The target is a bacterial winged helix-turn-helix transcriptional regulator.

Target sequence: MDKNEVANIFKALGDKSRLEIISLLKEQEKCACKLLEQLNISQSTLSHHMKILADAKLIHVKKEGRWMHYSLNHELFDRLSDIAKSI

Starting antibody Fv: VH: QVQLVESGPEMRKPGESLKISCKTSGYDFTAYSIAWVRQLPGKGLQWMGIILPLLSSTRYHPSVQGHVTMSTDSSLTTAYLQWSSLKASDTGIYYCARVDSTSPAPYALDSWGQGTLVTVSS VL: DIQLTQSPDSLAVSLGERATINCKSSQSLRYKNSNRYLLAWYQHKSGQPPKLLFFWATDRASGVSDRFSGSGSGTDFTLTIDNLQAEDVALYYCQHVYSNPRNFGQGTKLEIK

Folding the sequences together gives this model.
Amino acid sequence: MDKNEVANIFKALGDKSRLEIISLLKEQEKCACKLLEQLNISQSTLSHHMKILADAKLIHVKKEGRWMHYSLNHELFDRLSDIAKSI
Amino acid sequence: QVQLVESGPEMRKPGESLKISCKTSGYDFTAYSIAWVRQLPGKGLQWMGIILPLLSSTRYHPSVQGHVTMSTDSSLTTAYLQWSSLKASDTGIYYCARVDSTSPAPYALDSWGQGTLVTVSS
Amino acid sequence: DIQLTQSPDSLAVSLGERATINCKSSQSLRYKNSNRYLLAWYQHKSGQPPKLLFFWATDRASGVSDRFSGSGSGTDFTLTIDNLQAEDVALYYCQHVYSNPRNFGQGTKLEIK
Repeated sequence: MDKNEVANIFKALGDKSRLEIISLLKEQEKCACKLLEQLNISQSTLSHHMKILADAKLIHVKKEGRWMHYSLNHELFDRLSDIAKSI
Repeated sequence: QVQLVESGPEMRKPGESLKISCKTSGYDFTAYSIAWVRQLPGKGLQWMGIILPLLSSTRYHPSVQGHVTMSTDSSLTTAYLQWSSLKASDTGIYYCARVDSTSPAPYALDSWGQGTLVTVSS
Repeated sequence: DIQLTQSPDSLAVSLGERATINCKSSQSLRYKNSNRYLLAWYQHKSGQPPKLLFFWATDRASGVSDRFSGSGSGTDFTLTIDNLQAEDVALYYCQHVYSNPRNFGQGTKLEIK
């Protein structure tokens, strides 16, 4: 297990705003427009958080029309308890 | 465009080693699990296991646990299936497939390799 | 482990008629508290890799004819092929993705009568 990748995952999860973003994505993919509305934050703040989550592979990103769309990486989330146990 | 291309047919004798490959392209290799699925002669499809490249995290079907090893090389965007000691009963077709991990997570095998025929006989 | 039992093991259906393939799970495949079920269907034609037909039991994959439909809930699922065509001759498999191992059903062979 790559300790650098594990560290990146926990660093990405170690933020209240990013945990809230994850909660909003739990049931369905959402566009950046919807996340901005629900979180009441700036576009630059959202982009910062989404880059951290995407770099840790916690989310999938795609462009549809003029908006970015985000979804959880469920295979990675299914493995989180195992990752925590193996520390 | 998502693409999985497997290595060519293999012929071996029992007791020999083998490593087959699944070269991927068109997506973020480390973020999706790769499943291995085989079809033995006269049998249906059998799920053998999955590997998530980001963590090298594997799950094996109990019937192949300890007999095969799944691995990846992220620099080559390639998944591997290998045996240290083949058996005649390993003869069959071996597929790799990408596991859809998006929300809402269907987990279905949405893209498949063309299959690798492995023949093990004396 | 979750077992999937398909019925029938094989069937022959006349061109233009309806084929029905059943898949029964040894336990519920319900995803959390939703109305969605962690079951997929695949078509496997001779000389080709398997092809995804449905996920979430009912959601058609891209490029799959609207003659195909997936239905069911809980433990009982059905793949239906209307207006059967010669190109539909294949083996059909259900697969659960509820837990590991993510087993397939034993398969159903579909032929033209």

All binding outcomes here are predictions drawn from modeled antibody-target complexes, and nothing has been measured.

Round 1 tries HC S101T. (HC and LC mark the antibody's heavy and light chains, each numbered sequentially; unprefixed residues are the target's.) HC Ser101, in CDR-H3, hydrogen-bonds to His60 and Asn73, pairs its backbone with that of His74, and packs against Glu75. The result is a large predicted loss, and the model cannot place the antibody with confidence. Threonine keeps the hydroxyl, so its extra methyl may be hard to accommodate in this particular design.

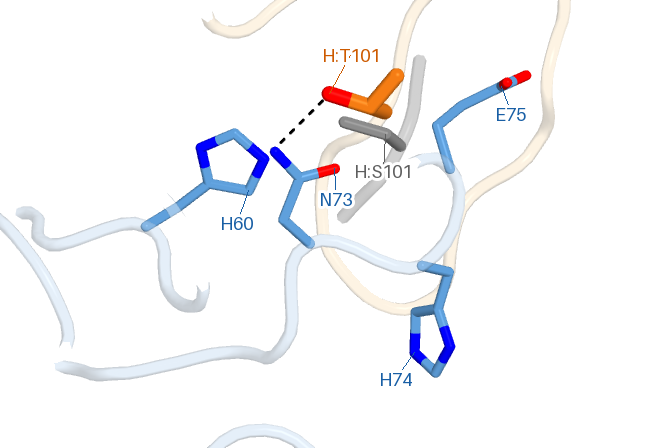
HC S101T beside His60, Asn73, His74 and Glu75, with the old side chain gray, the new one orange and target residues blue. Throughout, dashed lines are the polar contacts of just the one model drawn; only those that persist from model to model count as bonds in the text.

Round 2 combines HC S101T with LC L38Y, in CDR-L1, where the leucine has no steady contact with the target. Predicted binding is much weaker than for the starting design. No reliable pose emerges, and the tyrosine evidently does not offset the threonine.

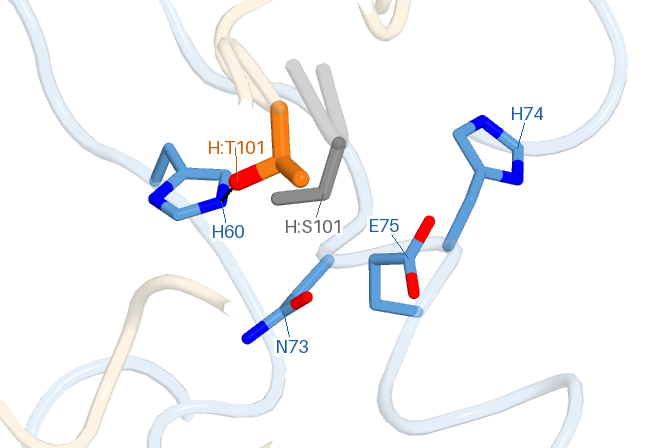
HC S101T with target His60, Asn73, His74 and Glu75.

Round 3 is HC S101T/P106R, which adds a mutation at a CDR-H3 proline with no consistent target contact. Predicted affinity is lower than at the start. The drop is smaller than with the threonine alone, hinting that the arginine helps, but the pose is too uncertain to show how.

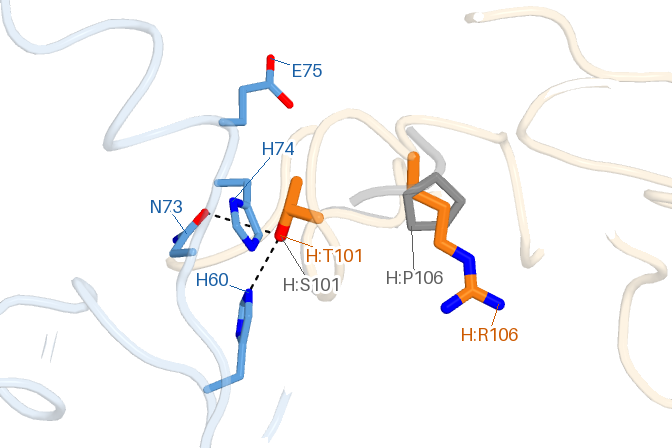
HC S101T/P106R near target His60, Asn73, His74 and Glu75.

In round 4, HC S33R replaces a CDR-H1 serine that hydrogen-bonds to Glu75 and rests against it. The variant is predicted to bind far more weakly, with no dependable pose. Arginine complements glutamate in charge, but it is probably too long for a spot where serine already reaches its partner.

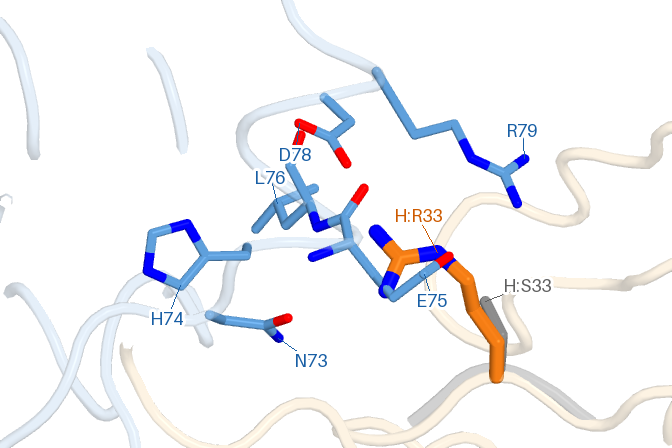
HC S33R laid onto the earlier design's pose, with target Asn73, His74, Glu75, Leu76, Asp78 and Arg79.

Round 5 tests HC A31R/L52V. HC Ala31, in CDR-H1, touches Lys57 and hydrogen-bonds to Asn73 through its backbone, while HC Leu52, in CDR-H2, lies against Leu76 and Arg79. A large predicted loss follows, and the binding mode becomes unclear. A positive charge beside Lys57 or a shorter reach toward Leu76 could each be responsible.

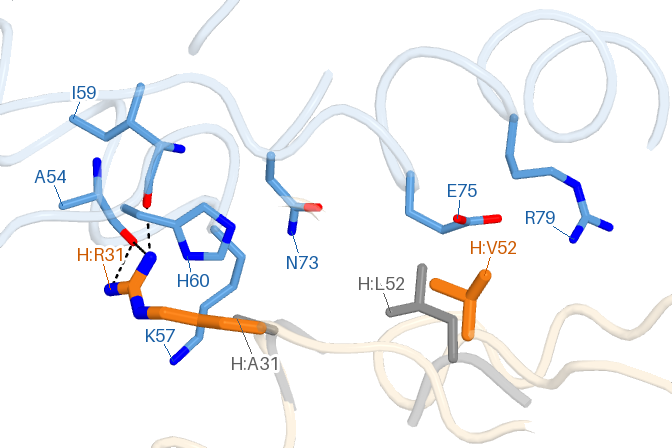
HC A31R/L52V among target residues including Lys57, His60, Asn73, Glu75 and Arg79.

Round 6, HC T58Q/S101F, changes a CDR-H2 threonine that has no steady contact, along with the serine bonded to His60 and Asn73. Predicted affinity is far lower, and no convincing complex forms in the model. Phenylalanine is bulky and lacks a hydroxyl, making it the likelier cause, though neither mutation is tested alone.

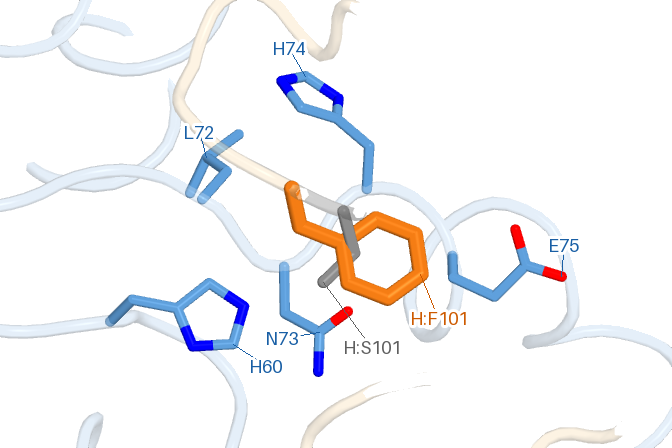
HC S101F with target His60, Leu72, Asn73, His74 and Glu75.

Round 7 changes that same serine on its own, with HC S101R. Predicted binding is much weaker and the pose is unresolved. Even with Glu75 nearby, a long charged side chain probably cannot fit where the two backbones come close enough to bond.

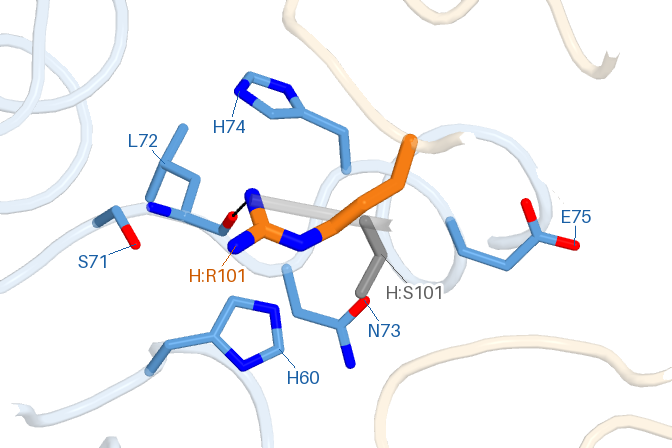
HC S101R with target His60 and the stretch from Ser71 to Glu75.

Round 8 makes HC Y32P/S101Y. Both original residues hydrogen-bond to His60, and HC Tyr32, in CDR-H1, also packs against it. This gives a large predicted loss, with no trustworthy placement. Proline removes the ring and constrains the loop, while tyrosine at HC 101 would hold its hydroxyl much farther out than serine does. Either could disrupt recognition of His60.

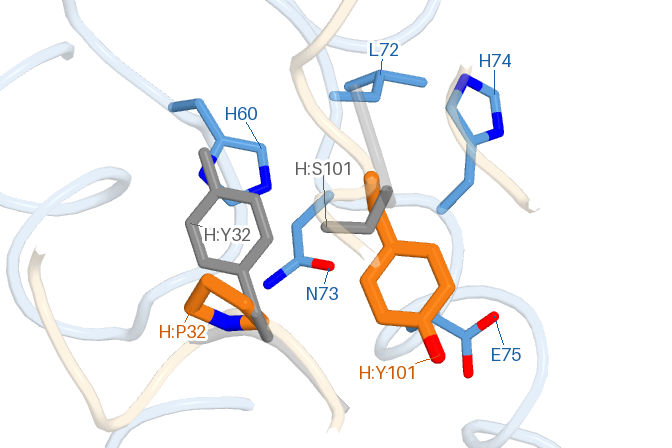
HC Y32P/S101Y laid onto the earlier design's pose, with target His60 and Leu72 through Glu75.

Round 9 is HC S101N/P104M, pairing the serine at His60 and Asn73 with a CDR-H3 proline that has no regular contact here. The design is predicted to bind more weakly, and its pose is uncertain. Asparagine is polar but may have the wrong size and geometry to replace the hydroxyl. The methionine's share is unknown.

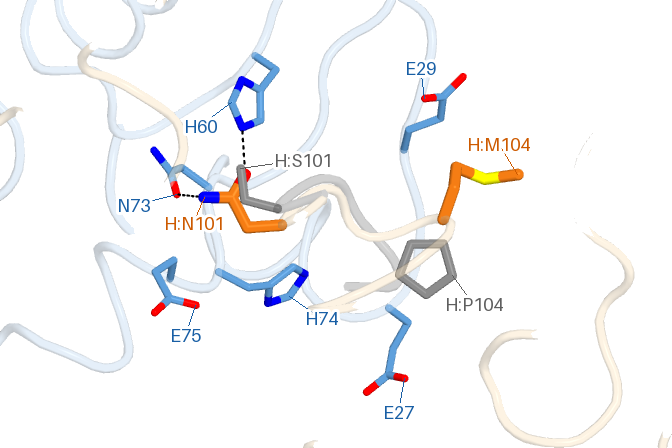
HC S101N/P104M with target Glu27, Glu29, His60, Asn73, His74 and Glu75.

Round 10 tries HC S33T, at the serine that bonds to Glu75. Predicted affinity is essentially unchanged. Threonine keeps both the hydrogen bond and the packing, suggesting that this site tolerates a methyl without gaining from it here. The starting design remains the best design so far.

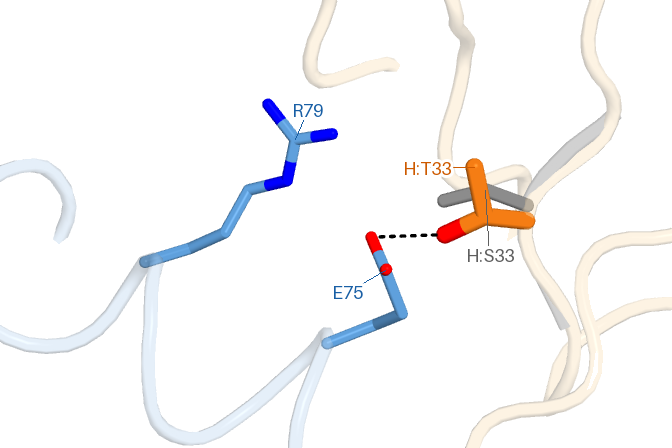
HC S33T beside target Glu75 and Arg79.

Round 11 combines HC L54V/L55V/P106R with LC N100Y. In CDR-H2, HC Leu54 packs against Glu5, Lys57 and Leu76, and HC Leu55 against Ile83. Neither HC Pro106 nor LC Asn100, in CDR-L3, has a steady contact. The outcome is a predicted gain, and all four mutations are carried forward.

The valines keep the leucines' partners, and HC Val55 adds Met1. LC Tyr100 hydrogen-bonds to Glu75, while HC Arg106 makes no consistent contact. Elsewhere, HC Pro104 now touches Glu27 and His74, and HC Ser33 loses its bond to Glu75. Compact valines may seat better on the target's helices, and tyrosine has a reach that asparagine lacks, but no single mutation can be credited.

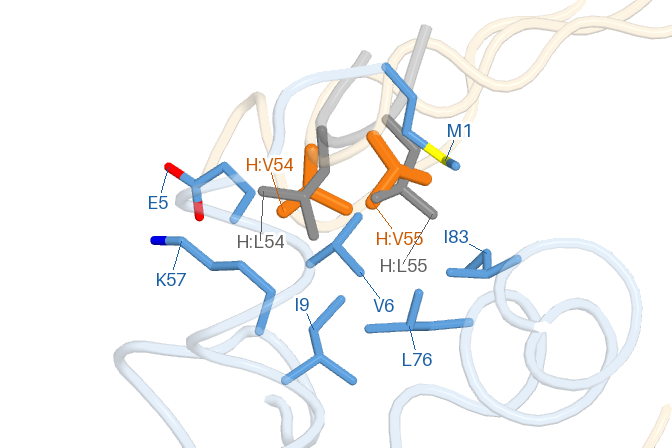
HC L54V/L55V with target Met1, Glu5, Val6, Ile9, Lys57, Leu76 and Ile83.

Round 12 applies HC D28N/Y32F/S57T/T102L to that design. HC Asp28, in CDR-H1, forms a salt bridge with Lys57, and HC Ser57, in CDR-H2, hydrogen-bonds to Arg79. HC Tyr32 and HC Thr102 both lie against His60, with the tyrosine also bonding to it. Predicted binding is far weaker, and the model finds no clear pose. The substitutions look mild, but together they remove a charge and two hydroxyls from the interface, which may be too much at once.

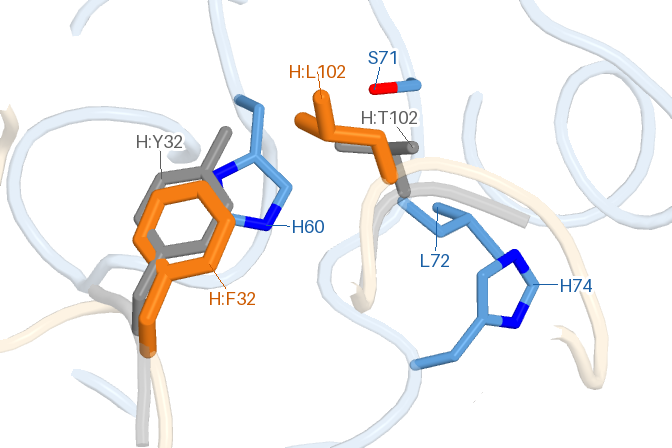
HC Y32F/T102L with target His60, Ser71, Leu72 and His74.

Round 13 pairs HC S101A with LC R102F. The serine still bonds to His60 and Asn73, and LC Arg102, in CDR-L3, forms a salt bridge with Glu75. Predicted affinity is lower. Alanine keeps the backbone bond to His74 and the packing on Glu75 but loses the bonds to His60 and Asn73, and phenylalanine has no steady contact. HC Tyr107 also lets go of His74, although HC Ser33 regains its bond to Glu75. Small size seems enough to preserve the pose, with the lost polar contacts probably explaining the cost.

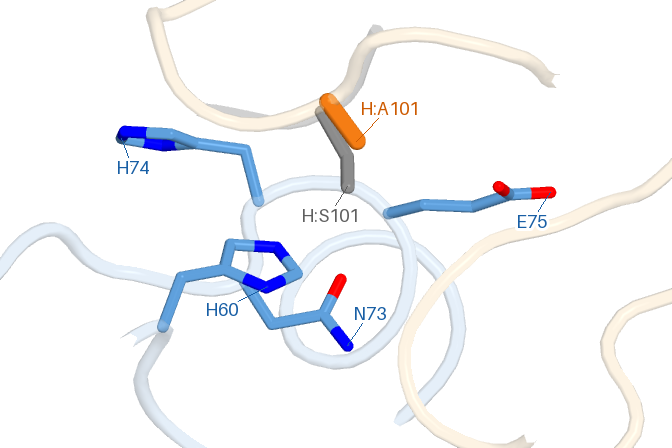
HC S101A beside target His60, Asn73, His74 and Glu75.

Round 14 tests HC D28I/T30E/L52E/S103A. HC Asp28 and HC Thr30 hold Lys57 by a salt bridge and a hydrogen bond, HC Leu52 covers Leu76 and Arg79, and HC Ser103, in CDR-H3, only grazes His74. There is a large predicted loss, with no settled pose. Giving up the salt bridge and putting a carboxylate against hydrophobic Leu76 are both plausible causes.

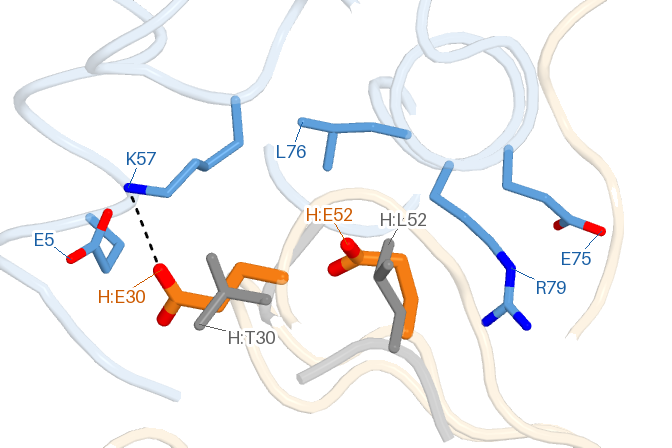
HC T30E/L52E with target Glu5, Lys57, Glu75, Leu76 and Arg79.

Round 15 brings together HC S33T/S101T on the round 11 design. Here HC Ser33 only packs against Glu75, while HC Ser101 has its usual contacts with His60 and Asn73 through Glu75. The variant is predicted to bind more tightly and becomes the best design so far.

HC Thr33 restores the hydrogen bond to Glu75, and HC Thr101 keeps everything the serine did. The backbone of HC Thr58 gains a bond to Arg79, while HC Tyr32 loses its bond to His60. On the starting design, these same mutations were respectively neutral and very costly in the predictions. The round 11 mutations, or the pairing of the threonines, may shift the fit enough to admit the methyl at HC 101. A mutation's effect in one background need not hold in another.

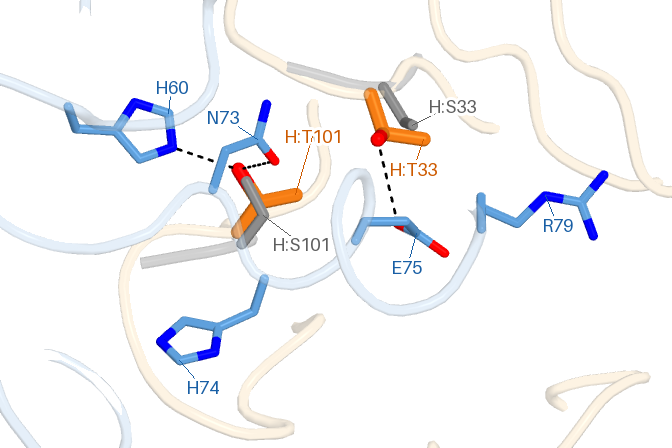
HC S33T/S101T with target His60, Asn73, His74, Glu75 and Arg79.

Round 16 makes HC P104R, at the proline now resting against Glu27 and His74. It brings a large predicted gain and is carried forward. The arginine has no steady target contact, so direct contacts do not explain the result. Elsewhere, HC Ser103 picks up Gln28 and HC Val54 picks up Glu5, while HC Leu52 comes off Arg79. Removing the proline may let CDR-H3 settle better, and the positive charge may be drawn to nearby Glu29 and Glu64.

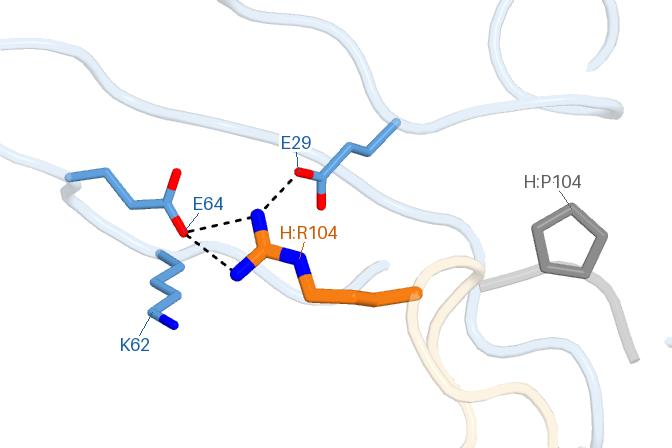
HC P104R, with the old binder laid onto the new pose, near target Glu29, Lys62 and Glu64.

Round 17 tries HC V55I/S103G. HC Val55 packs against Met1 and Ile83, and HC Ser103 now touches Gln28 and hydrogen-bonds to Ser71 and His74. Predicted binding is much weaker than for the best design so far. Isoleucine keeps the valine's partners and adds Leu76, but glycine retains only a glancing contact with His74. The lost hydrogen bonds and a floppier loop are the likelier explanation, though crowding by isoleucine cannot be excluded.

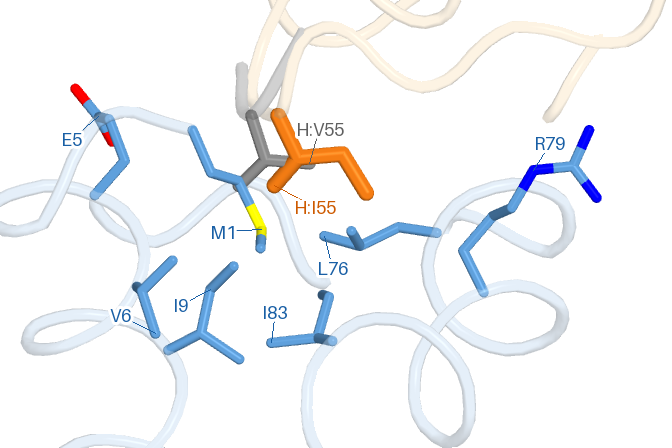
HC V55I with target Met1, Glu5, Val6, Ile9, Leu76, Arg79 and Ile83.

In round 18, HC S57P replaces the serine that hydrogen-bonds to Arg79. Predicted affinity is lower. Proline bonds to Arg79 through its backbone and touches Asp82, and HC Val54 gains a backbone bond to Asp2. However, HC Val54 leaves Lys57, HC Val55 leaves Met1, and HC Thr58 loses its bond to Arg79. The rigid ring probably reshapes CDR-H2 at its neighbors' expense.

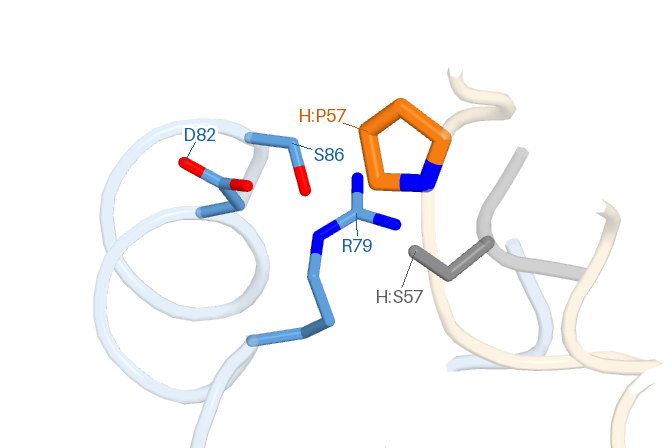
HC S57P with target Arg79, Asp82 and Ser86.

The best design overall comes from round 16 and carries HC S33T/L54V/L55V/S101T/P104R/P106R with LC N100Y. It is predicted to bind far more tightly than the starting antibody, with a confidently modeled interface.

Final sequence: VH: QVQLVESGPEMRKPGESLKISCKTSGYDFTAYTIAWVRQLPGKGLQWMGIILPVVSSTRYHPSVQGHVTMSTDSSLTTAYLQWSSLKASDTGIYYCARVDTTSRARYALDSWGQGTLVTVSS VL: DIQLTQSPDSLAVSLGERATINCKSSQSLRYKNSNRYLLAWYQHKSGQPPKLLFFWATDRASGVSDRFSGSGSGTDFTLTIDNLQAEDVALYYCQHVYSYPRNFGQGTKLEIK

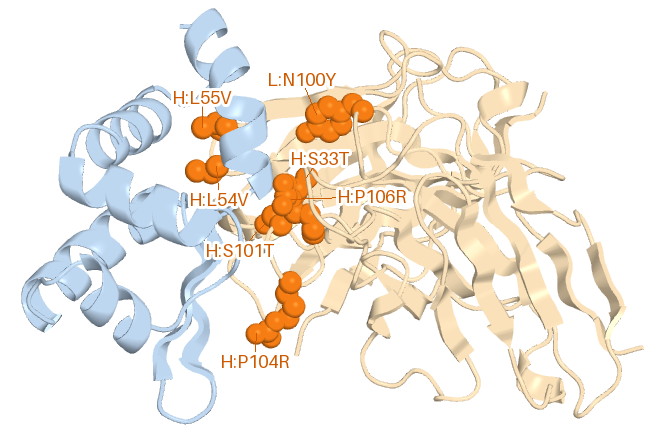
The whole final complex, with the target pale blue, the antibody pale orange and side chains that differ from the start as orange spheres.

For this target, the predictions favor a close polar fit around His60 and Asn73 through Glu75. HC 101 needs a small hydroxyl side chain, either serine or, in a suitable background, threonine. Glu75 is best surrounded by partners: a short hydroxyl at HC 33, tyrosines at HC 107 and LC 100, and arginine at LC 102. Serine at HC 103 extends the network to Ser71 and His74, while HC Tyr32 and HC Thr102 cover His60.

Around that center, the favored design offers aliphatic side chains at HC 52, 54 and 55 to Met1, Leu76 and Ile83. It meets Lys57 with HC Asp28 and HC Thr30, and Arg79 with HC Ser57 and the HC 58 backbone. Positive charge appears to suit the acidic edge, where LC Lys32 pairs with Glu27 and arginine at HC 104 gives the clearest single-mutation predicted gain.

The predictions argue against large side chains at HC 33 or HC 101, even oppositely charged ones aimed at Glu75, and against proline at HC 57. Less certainly, since these mutations come in groups, they also disfavor shortening or charging HC Leu52 and removing the polar groups that hold Lys57, His60, Ser71 and Glu75.